# A nanobody against the VOC domain of 4-hydroxyphenylpyruvate dioxygenase-like protein

A phenylalanine on a target loop stood out at this site, because the nanobody met it with its framework, away from the usual binding loops. It belongs to the VOC domain of human 4-hydroxyphenylpyruvate dioxygenase-like protein. All structures and outcomes here were computed, with no affinity measurements behind them.

Target sequence: RVDHLTLACTPGSSPTLLRWFHDCLGFCHLPLSPGEDPELGLEMTAGFGLGGLRLTALQAQPGSIVPTLVLAESLPGATTRQDQVEQFLARHKGPGLQHVGLYTPNIVEATEGVATAGGQFLAPPGAYYQQPGKERQIRAAGHEPHLLARQGILLDGDKGKFLLQVFTK

Starting nanobody: QVQLQESGGGLVQAGGSLRLSCAASGRISGNYDMGWYRQAPGKEREFVATISSDGSTNYADSVKGRFTISRDNAKNTVYLQMNSLKPEDTAVYYCAATPRFLARFFPLGQPLAYWGQGTQVTVSS

Computed backbone of the complex, before any changes:
């Protein structure tokens, strides 16, 4: 099941895109945190002068098959060349679909099914697997972190449910 | 929109103890993983400890057995109990709040969080 789509967008563009999706396609802002400013979305920083990210989530009407849409833009400030949104915009030469989140109870079968249907993955960021507790979470789920990384599988989840995330070309 | 304020730092002799506190301005229960990071002069920021919204904890090897992270959701506060302090624990300690949904919607190669301003811990030899 498609859980969400994440669009990388140019700095400052999220409020305009939010309004467009609302007015033209009926999407509504989905607050990611209590007290979130609907015009600014959720702003997160890497701290220490390393830049940050703005996320704005949108949902279709209840009962729709349309997945949650997430807009991602880089925040101004000191940025590194490792900023994922800026790297995507440069490689893609503009805004676009940066990744897809898939929700599945069986991540190995889902990954093989996507590959068999002709899906293509980019390697996830290596530091994702170095997050505190992530390797233990992956091993507790019965998988090896380096093998998931080679298959392009990011694992998150609760109560034995897993979220497969893949980066698009 | 979560603002974090650390307190409890100071000067302590080796072998001593300190308890750091991190007060949050917004609700941190339910949807945030909380953590402590530290940065010594001339060194990169280092992971110390995390406590997830379900209470699960993780520690850096260098502090395991000496430090304990806890949270009091009613007071919107996270604590770091630091025992058996060593001179190499000297650093500015930062509290961080990371929304659990962040990895769901945008998996990242570096920690993104709401960050506190830091509190200095100095352990004299």
């Amino acid at each position: 099941r498609v859980d969400h789509l994440t669009l990388a967008c140019t700095p400052g563009s999220s409020p305009t895109l939010l309004r467009w999706f609302h007015d033209c396609l009926g999407f509504c802002h989905l607050p990611l945190s209590p007290g979130e400013d609907p015009e600014l979305g959720l702003e997160m920083t890497a701290g220490f002068g390393l830049g940050g990210l703005r996320l704005t989530a949108l949902q279709a009407q209840p009962g729709s098959i349309v997945p949650t849409l997430v807009l991602a833009e880089s925040l101004p400030g000191a940025t590194t060349r490792q900023d994922q949104v800026e790297q995507f915009l440069a490689r893609h030469k503009g805004p676009g679909l940066q990744h897809v989140g898939l929700y599945t109870p069986n991540i190995v079968e889902a990954t093989e099914g996507v590959a068999t249907a002709g899906g293509q993955f980019l390697a996830p960021p290596g530091a994702y697997y170095q997050q505190p507790g992530k390797e233990r979470q992956i091993r507790a789920a019965g998988h090896e972190p380096h093998l998931l990384a080679r298959q392009g599988i990011l694992l998150d989840g609760d109560k034995g449910k897993f979220l497969l995330q893949v980066f698009t070309k | 929109q979560v603002q974090l304020q650390e307190s409890g730092g100071g000067l302590v002799q080796a072998g001593g103890s300190l308890r750091l506190s991190c007060a949050a301005s917004g609700r941190i229960s339910g949807n945030y993983d909380m953590g402590w990071y530290r940065q010594a002069p001339g060194k990169e920021r280092e992971f110390v400890a995390t406590i997830s919204s379900d209470g699960s904890t993780n520690y850096a090897d260098s502090v395991k057995g000496r430090f304990t992270i806890s949270r009091d959701n009613a007071k919107n506060t996270v604590y770091l109990q630091m025992n058996s302090l060593k001179p190499e624990d000297t650093a500015v300690y930062y509290c961080a709040a990371t929304p659990r949904f962040l990895a769901r919607f945008f998996p990242l190669g570096q920690p993104l969080a709401y960050w506190g301003q830091g509190t200095q811990v100095t352990v004299s030899s």

Numbering runs sequentially along each chain and follows no antibody scheme. At the start, binder Arg45, Tyr94 and Trp115 surrounded that phenylalanine, target Phe48, while CDR3 lay across the target's strands and binder Arg104 formed a salt bridge with target Asp3. Each candidate added binder mutations to the running best.

## CDR3 on the strands, and nearby CDRs

Candidate 1 was Leu102Phe + Phe106Leu. Binder Leu102 only grazed target Met44 and Leu55, whereas Phe106 sat in a pocket of target Thr6, Leu53, Leu55, Ala72, Gln84, Val85 and Gln98. The pair was expected to reduce affinity and was dropped. No reliable pose emerged. Leucine may have underfilled the pocket, but the two effects could not be separated.

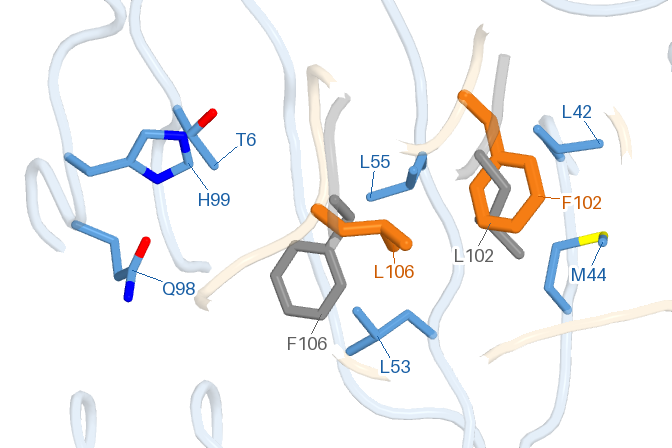
Phe106Leu and Leu102Phe with target Thr6, Met44, Leu53 and Leu55, showing old side chains in gray, new ones in orange and target residues in blue. In every panel, a dashed line is a polar contact in that particular model; the text counts only contacts that most of the models share.

Candidate 2 combined Asn31Tyr + Ser52Thr + Phe105Leu. Binder Asn31 in CDR1 and Ser52 in CDR2 had no lasting contacts. Phe105 rested against target His4, Leu32 and Val70, its backbone hydrogen bonded to target Thr6 and His99. The combination was expected to enhance affinity slightly and became the running best. Tyr31 reached target Pro34, Thr52 stayed unengaged, and Leu105 kept the phenylalanine's contacts. Aromatic rings pack well against proline, which could explain the gain, though Tyr31 was not tested alone.

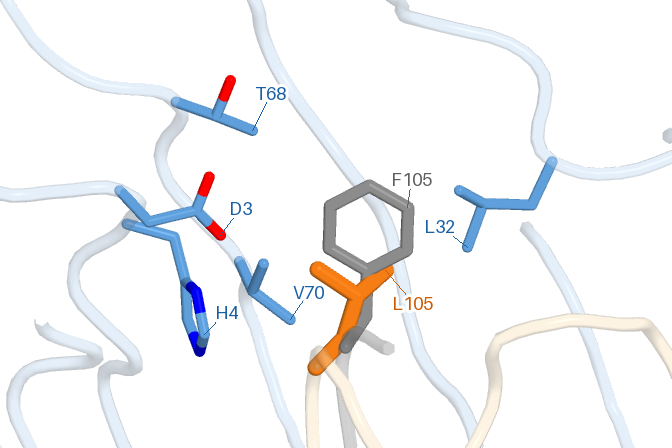
Phe105Leu with target His4, Leu32 and Val70.

Candidate 3 carried Tyr32Phe + Ala103Pro + Phe106Gly. Binder Tyr32 brushed target Ser33, Ala103 brushed target Asp156, and Phe106 filled its pocket, which now included target His99. A large reduction in affinity was expected, and the set was discarded. The complex could not be modelled confidently. Glycine presumably emptied the pocket, while proline may also have strained the loop.

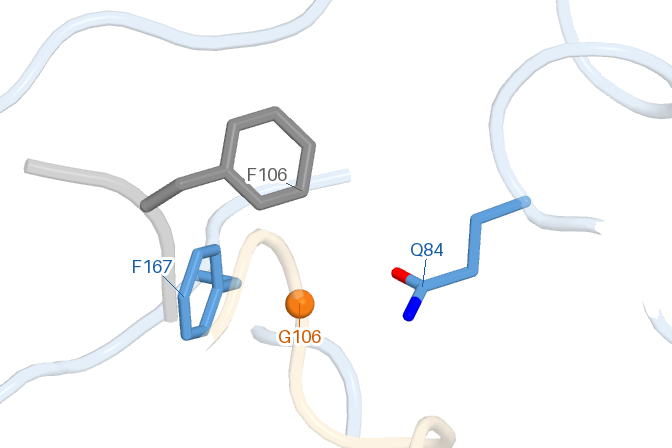
Phe106Gly with target Gln84 and Phe167, the old binder overlaid on the new pose.

## CDR2 beside a target helix

Candidate 4, Asn58Tyr, replaced a side chain hydrogen bonded to target Arg136. Predicted affinity hardly moved, so Asn58 stayed. The tyrosine lay against target Gly133 and Arg136, apparently trading a polar contact for packing of similar value. Elsewhere, binder Gln1 gained a backbone hydrogen bond with target Gly35, and binder Arg100 lost its salt bridge to target Asp158.

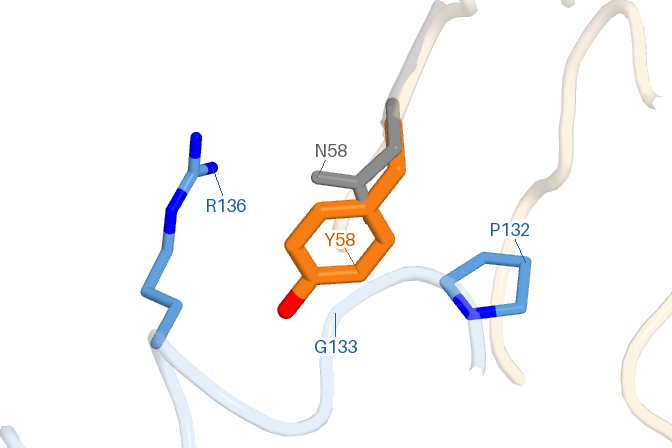
Asn58Tyr with target Pro132, Gly133 and Arg136.

## The tip of CDR3

Candidate 5 was Phe106Leu alone, changing the ring that lay among target Leu53, Leu55, Ala72 and Val85. It was expected to reduce affinity sharply and was rejected. There was no trustworthy pose to inspect, but leucine is also hydrophobic, so the pocket probably needed the size and flat shape of the ring.

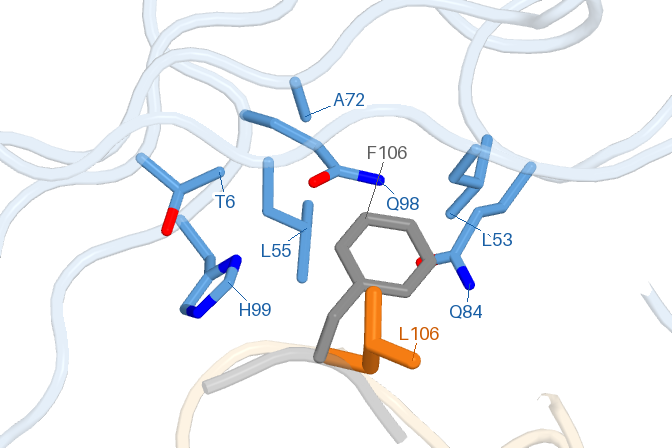
Phe106Leu with target Thr6, Leu53, Leu55, Ala72 and His99.

Candidate 6 paired Ala103Gly + Pro107Leu. Binder Ala103 skimmed target Asp156, while Pro107 nestled against target Leu154 and Phe167, its backbone hydrogen bonded to target Gln84. Affinity was expected to fall, and neither mutation was kept. The pose shifted, putting Leu107 against target Ala46, Gly51 and Asp83, with Gly103 making only glancing contacts. Binder Arg104 lost its bonds to target Asp3 and His4. Adding glycine and removing proline both loosen a backbone, which may have let the loop slip.

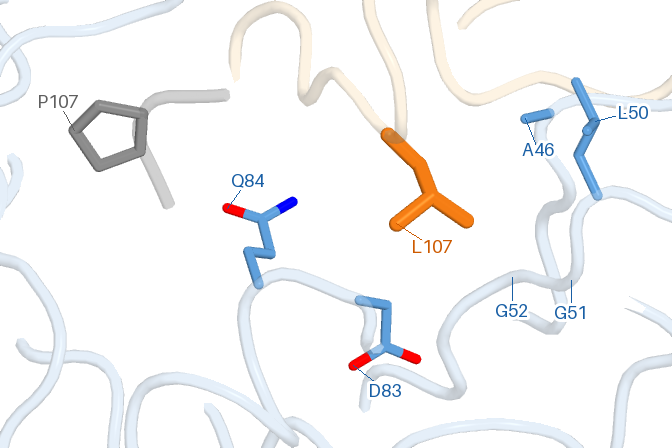
Pro107Leu with target Ala46, Gly51, Asp83 and Gln84, the old binder overlaid on the new pose.

Candidate 7 was Leu102Phe + Leu105Phe + Phe106Leu. Binder Leu102 leaned on target Met44, Leu105 met target His4, Leu32 and Val70, and Phe106 occupied its pocket. These mutations were expected to reduce affinity and were set aside. The penalty was milder than for Phe106Leu alone, so nearby rings may have compensated in part, but the pose was too uncertain to show how.

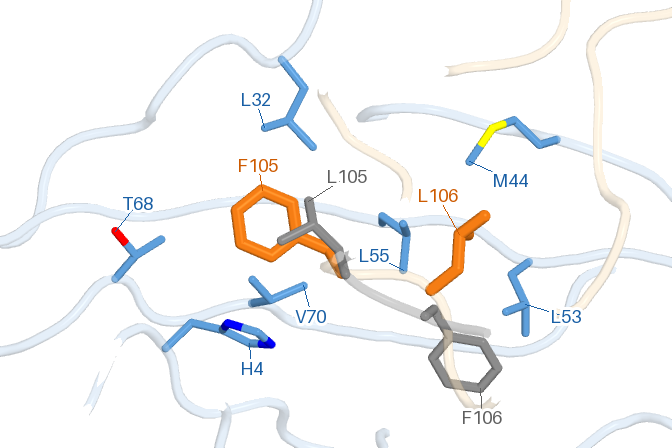
Leu105Phe and Phe106Leu with target His4, Leu32, Leu53, Leu55 and Val70.

## The return of CDR3 toward target Thr45

Candidate 8, Gln110Leu, altered a residue in marginal contact with target Ala46. Reduced affinity was expected, so the glutamine remained. No dependable pose was found, and so light a contact does not explain the loss.

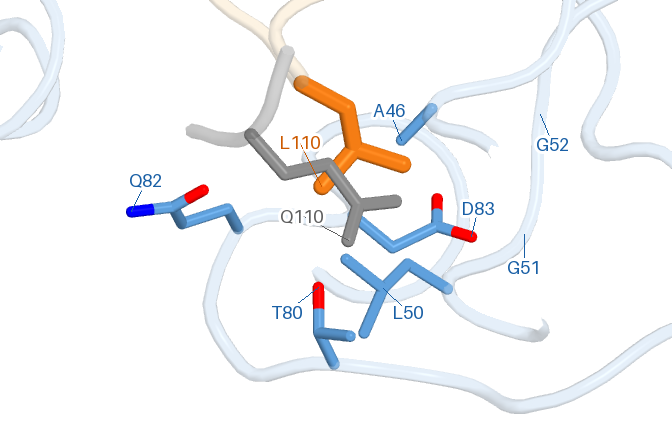
Gln110Leu with target Ala46, Leu50, Gln82 and Asp83.

Candidate 9 joined Leu108Pro + Ala113Gly. Binder Leu108 lightly touched target Leu53, Gln84, Pro125 and Tyr128, and Ala113 paired backbone to backbone with target Thr45. Together the mutations were expected to enhance affinity, and both entered the running best. Pro108 also made only light contacts, Gly113 kept the backbone bond, and binder Trp115 regained packing against target Phe48. A second consecutive proline may have helped hold the loop in its bound shape, although the glycine could also have contributed.

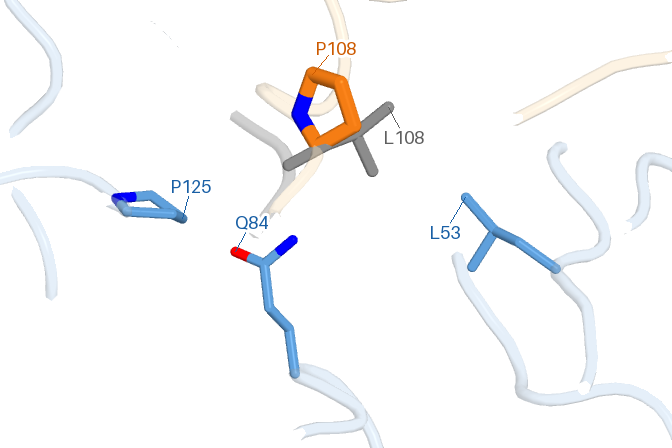
Leu108Pro with target Leu53, Gln84 and Pro125.

Candidate 10 was Tyr31Asp + Leu112Val + Gly113Val. Binder Tyr31 lay on target Pro34, Leu112 covered target Ala46 and Leu53, and Gly113 bonded to the backbone of target Thr45. Affinity was expected to drop steeply, leaving the running best unchanged. The binder could not be placed with confidence. Two beta-branched valines may have disturbed the backbone pairing, and aspartate could not supply a ring's packing, but no single cause was isolated.

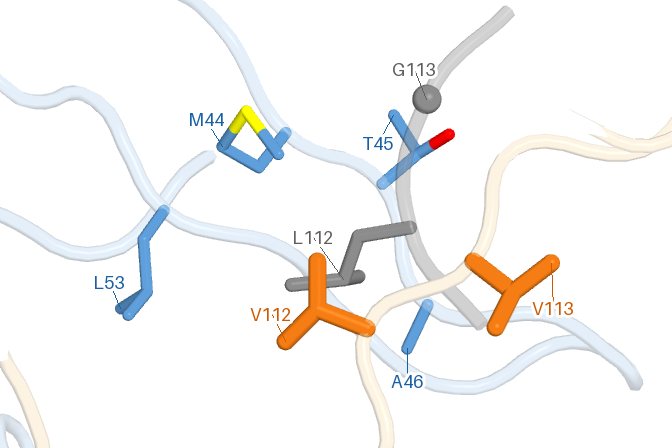
Leu112Val and Gly113Val with target Met44, Thr45, Ala46 and Leu53.

Candidate 11 brought Leu105Phe + Pro108Leu + Gln110Phe. Binder Leu105 contacted target His4, Leu32 and Val70, Pro108 skirted target Pro125 and Tyr128, and Gln110 now rested on target Ala46. Affinity was expected to stay about level, and nothing was carried forward. Phe105 added target Thr68, the Leu108 backbone bonded to target Gln131, and Phe110 added target Gln82. However, the CDR3 backbone lost hydrogen bonds to target His4, Gln84 and His99, which plausibly offset the extra packing.

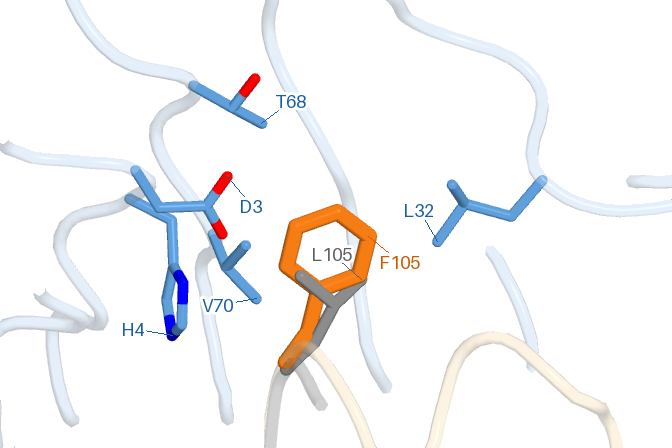
Leu105Phe with target His4, Leu32, Thr68 and Val70.

Candidate 12, Pro111Leu, changed a residue that scarcely reached target Thr45 and Ala46. It was expected to reduce affinity and was not retained. Leucine touched the same residues just as lightly. Binder Arg104 lost its bonds to target Asp3 and His4, while binder Asp54 gained a salt bridge with target Lys159. These distant changes suggest that the proline supported the loop's shape.

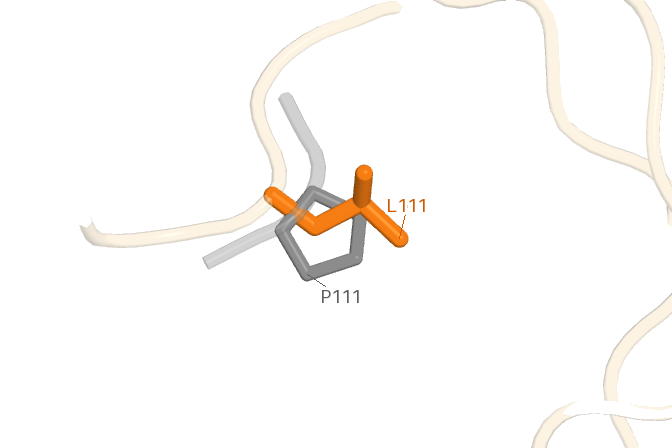
Pro111Leu, with no target residue near enough to be drawn.

## The front of CDR3 and the CDR2 flank

Candidate 13 was Phe101Ile, at a ring that had no persistent target contact in the running best. The mutation was expected to enhance affinity and was adopted. Ile101 settled against target Leu32, suggesting that a compact aliphatic side chain fitted this hydrophobic edge better. Binder Asp54 also engaged target Asp158 and Lys159, though binder Arg104 and Pro107 gave up some contacts, so the benefit may not have been purely local.

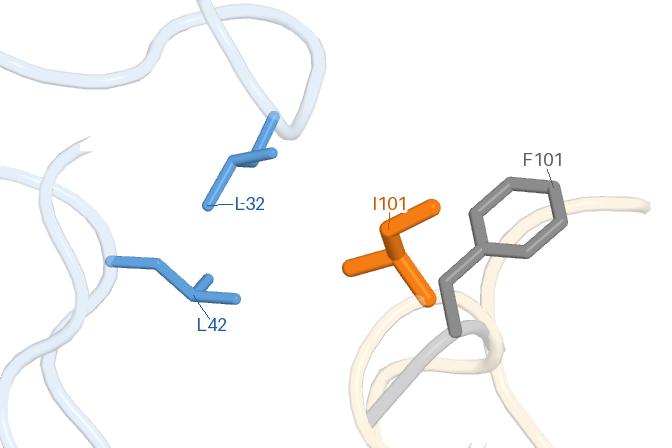
Phe101Ile with target Leu32 and Leu42.

Candidate 14, Tyr59Met, replaced a CDR2 residue that grazed target Pro132. Little change in affinity was expected, and the tyrosine stayed. Methionine made the same faint contact, so this position probably contributed little with either side chain.

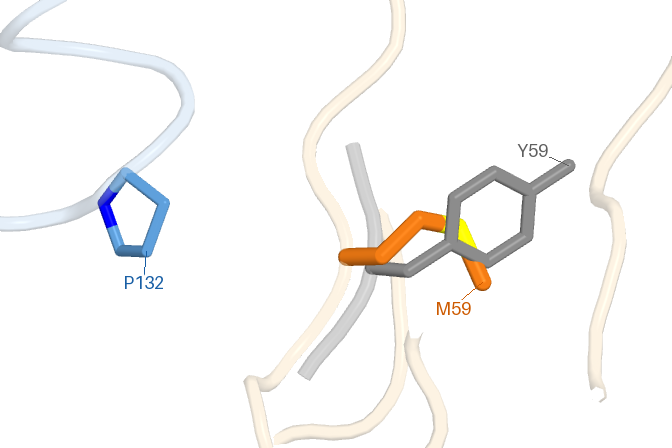
Tyr59Met with target Pro132.

Candidate 15 combined Asn58His + Ile101Met + Pro107Val. Binder Asn58 lay against target Pro132 and Gly133, Ile101 against target Leu32, and Pro107 against target His99, Leu122 and Phe167. The set was expected to reduce affinity and was dropped. His58 kept the same partners, but Met101 only brushed target Leu32. Val107 retained the backbone bond to target Gln84 and met target Pro124, Pro125, Tyr128, Leu154 and Phe167. Looser packing at 101 or a less constrained loop could account for the loss.

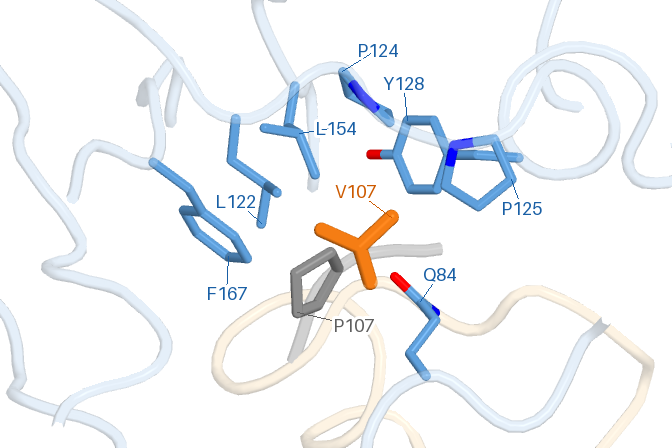
Pro107Val with target Gln84, Pro124, Tyr128, Leu154 and Phe167.

## The whole interface

The overall best was candidate 13, carrying Asn31Tyr + Ser52Thr + Phe101Ile + Phe105Leu + Leu108Pro + Ala113Gly. These mutations were expected to enhance affinity greatly over the start, and the interface was modelled with moderate confidence.

Final nanobody: QVQLQESGGGLVQAGGSLRLSCAASGRISGYYDMGWYRQAPGKEREFVATITSDGSTNYADSVKGRFTISRDNAKNTVYLQMNSLKPEDTAVYYCAATPRILARLFPPGQPLGYWGQGTQVTVSS

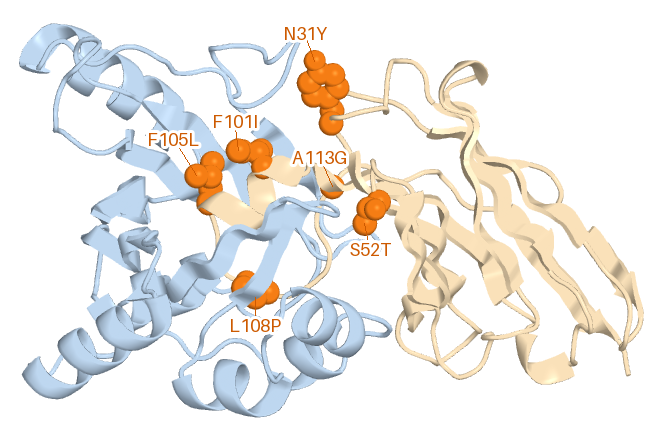
The final complex, with the target pale blue, the binder pale orange and side chains that differ from the start as orange spheres.

The predictions most clearly favored phenylalanine at binder position 106, in the pocket around target Leu53, Leu55, Ala72 and Val85. They preferred isoleucine at 101 against target Leu32, while 105 appeared to accept leucine or phenylalanine. Binder Tyr31, Pro108 and Gly113 belonged to favorable combinations without being isolated, and the substitutions tried alone at 58 and 59 made little difference.

Around that core, the best model retained binder Arg104 paired with target Asp3, binder Leu112 on target Ala46 and Leu53, the backbone pairing with target Thr45, and the framework around target Phe48. The predictions argued against shrinking binder Phe106 or putting leucine at 110 or 111. Less directly, they also disfavored replacing binder Pro107 or placing valines at 112 and 113. Overall, they favored a proline-rich CDR3 that held an aromatic ring in the pocket, with closely fitting hydrophobic side chains on either side.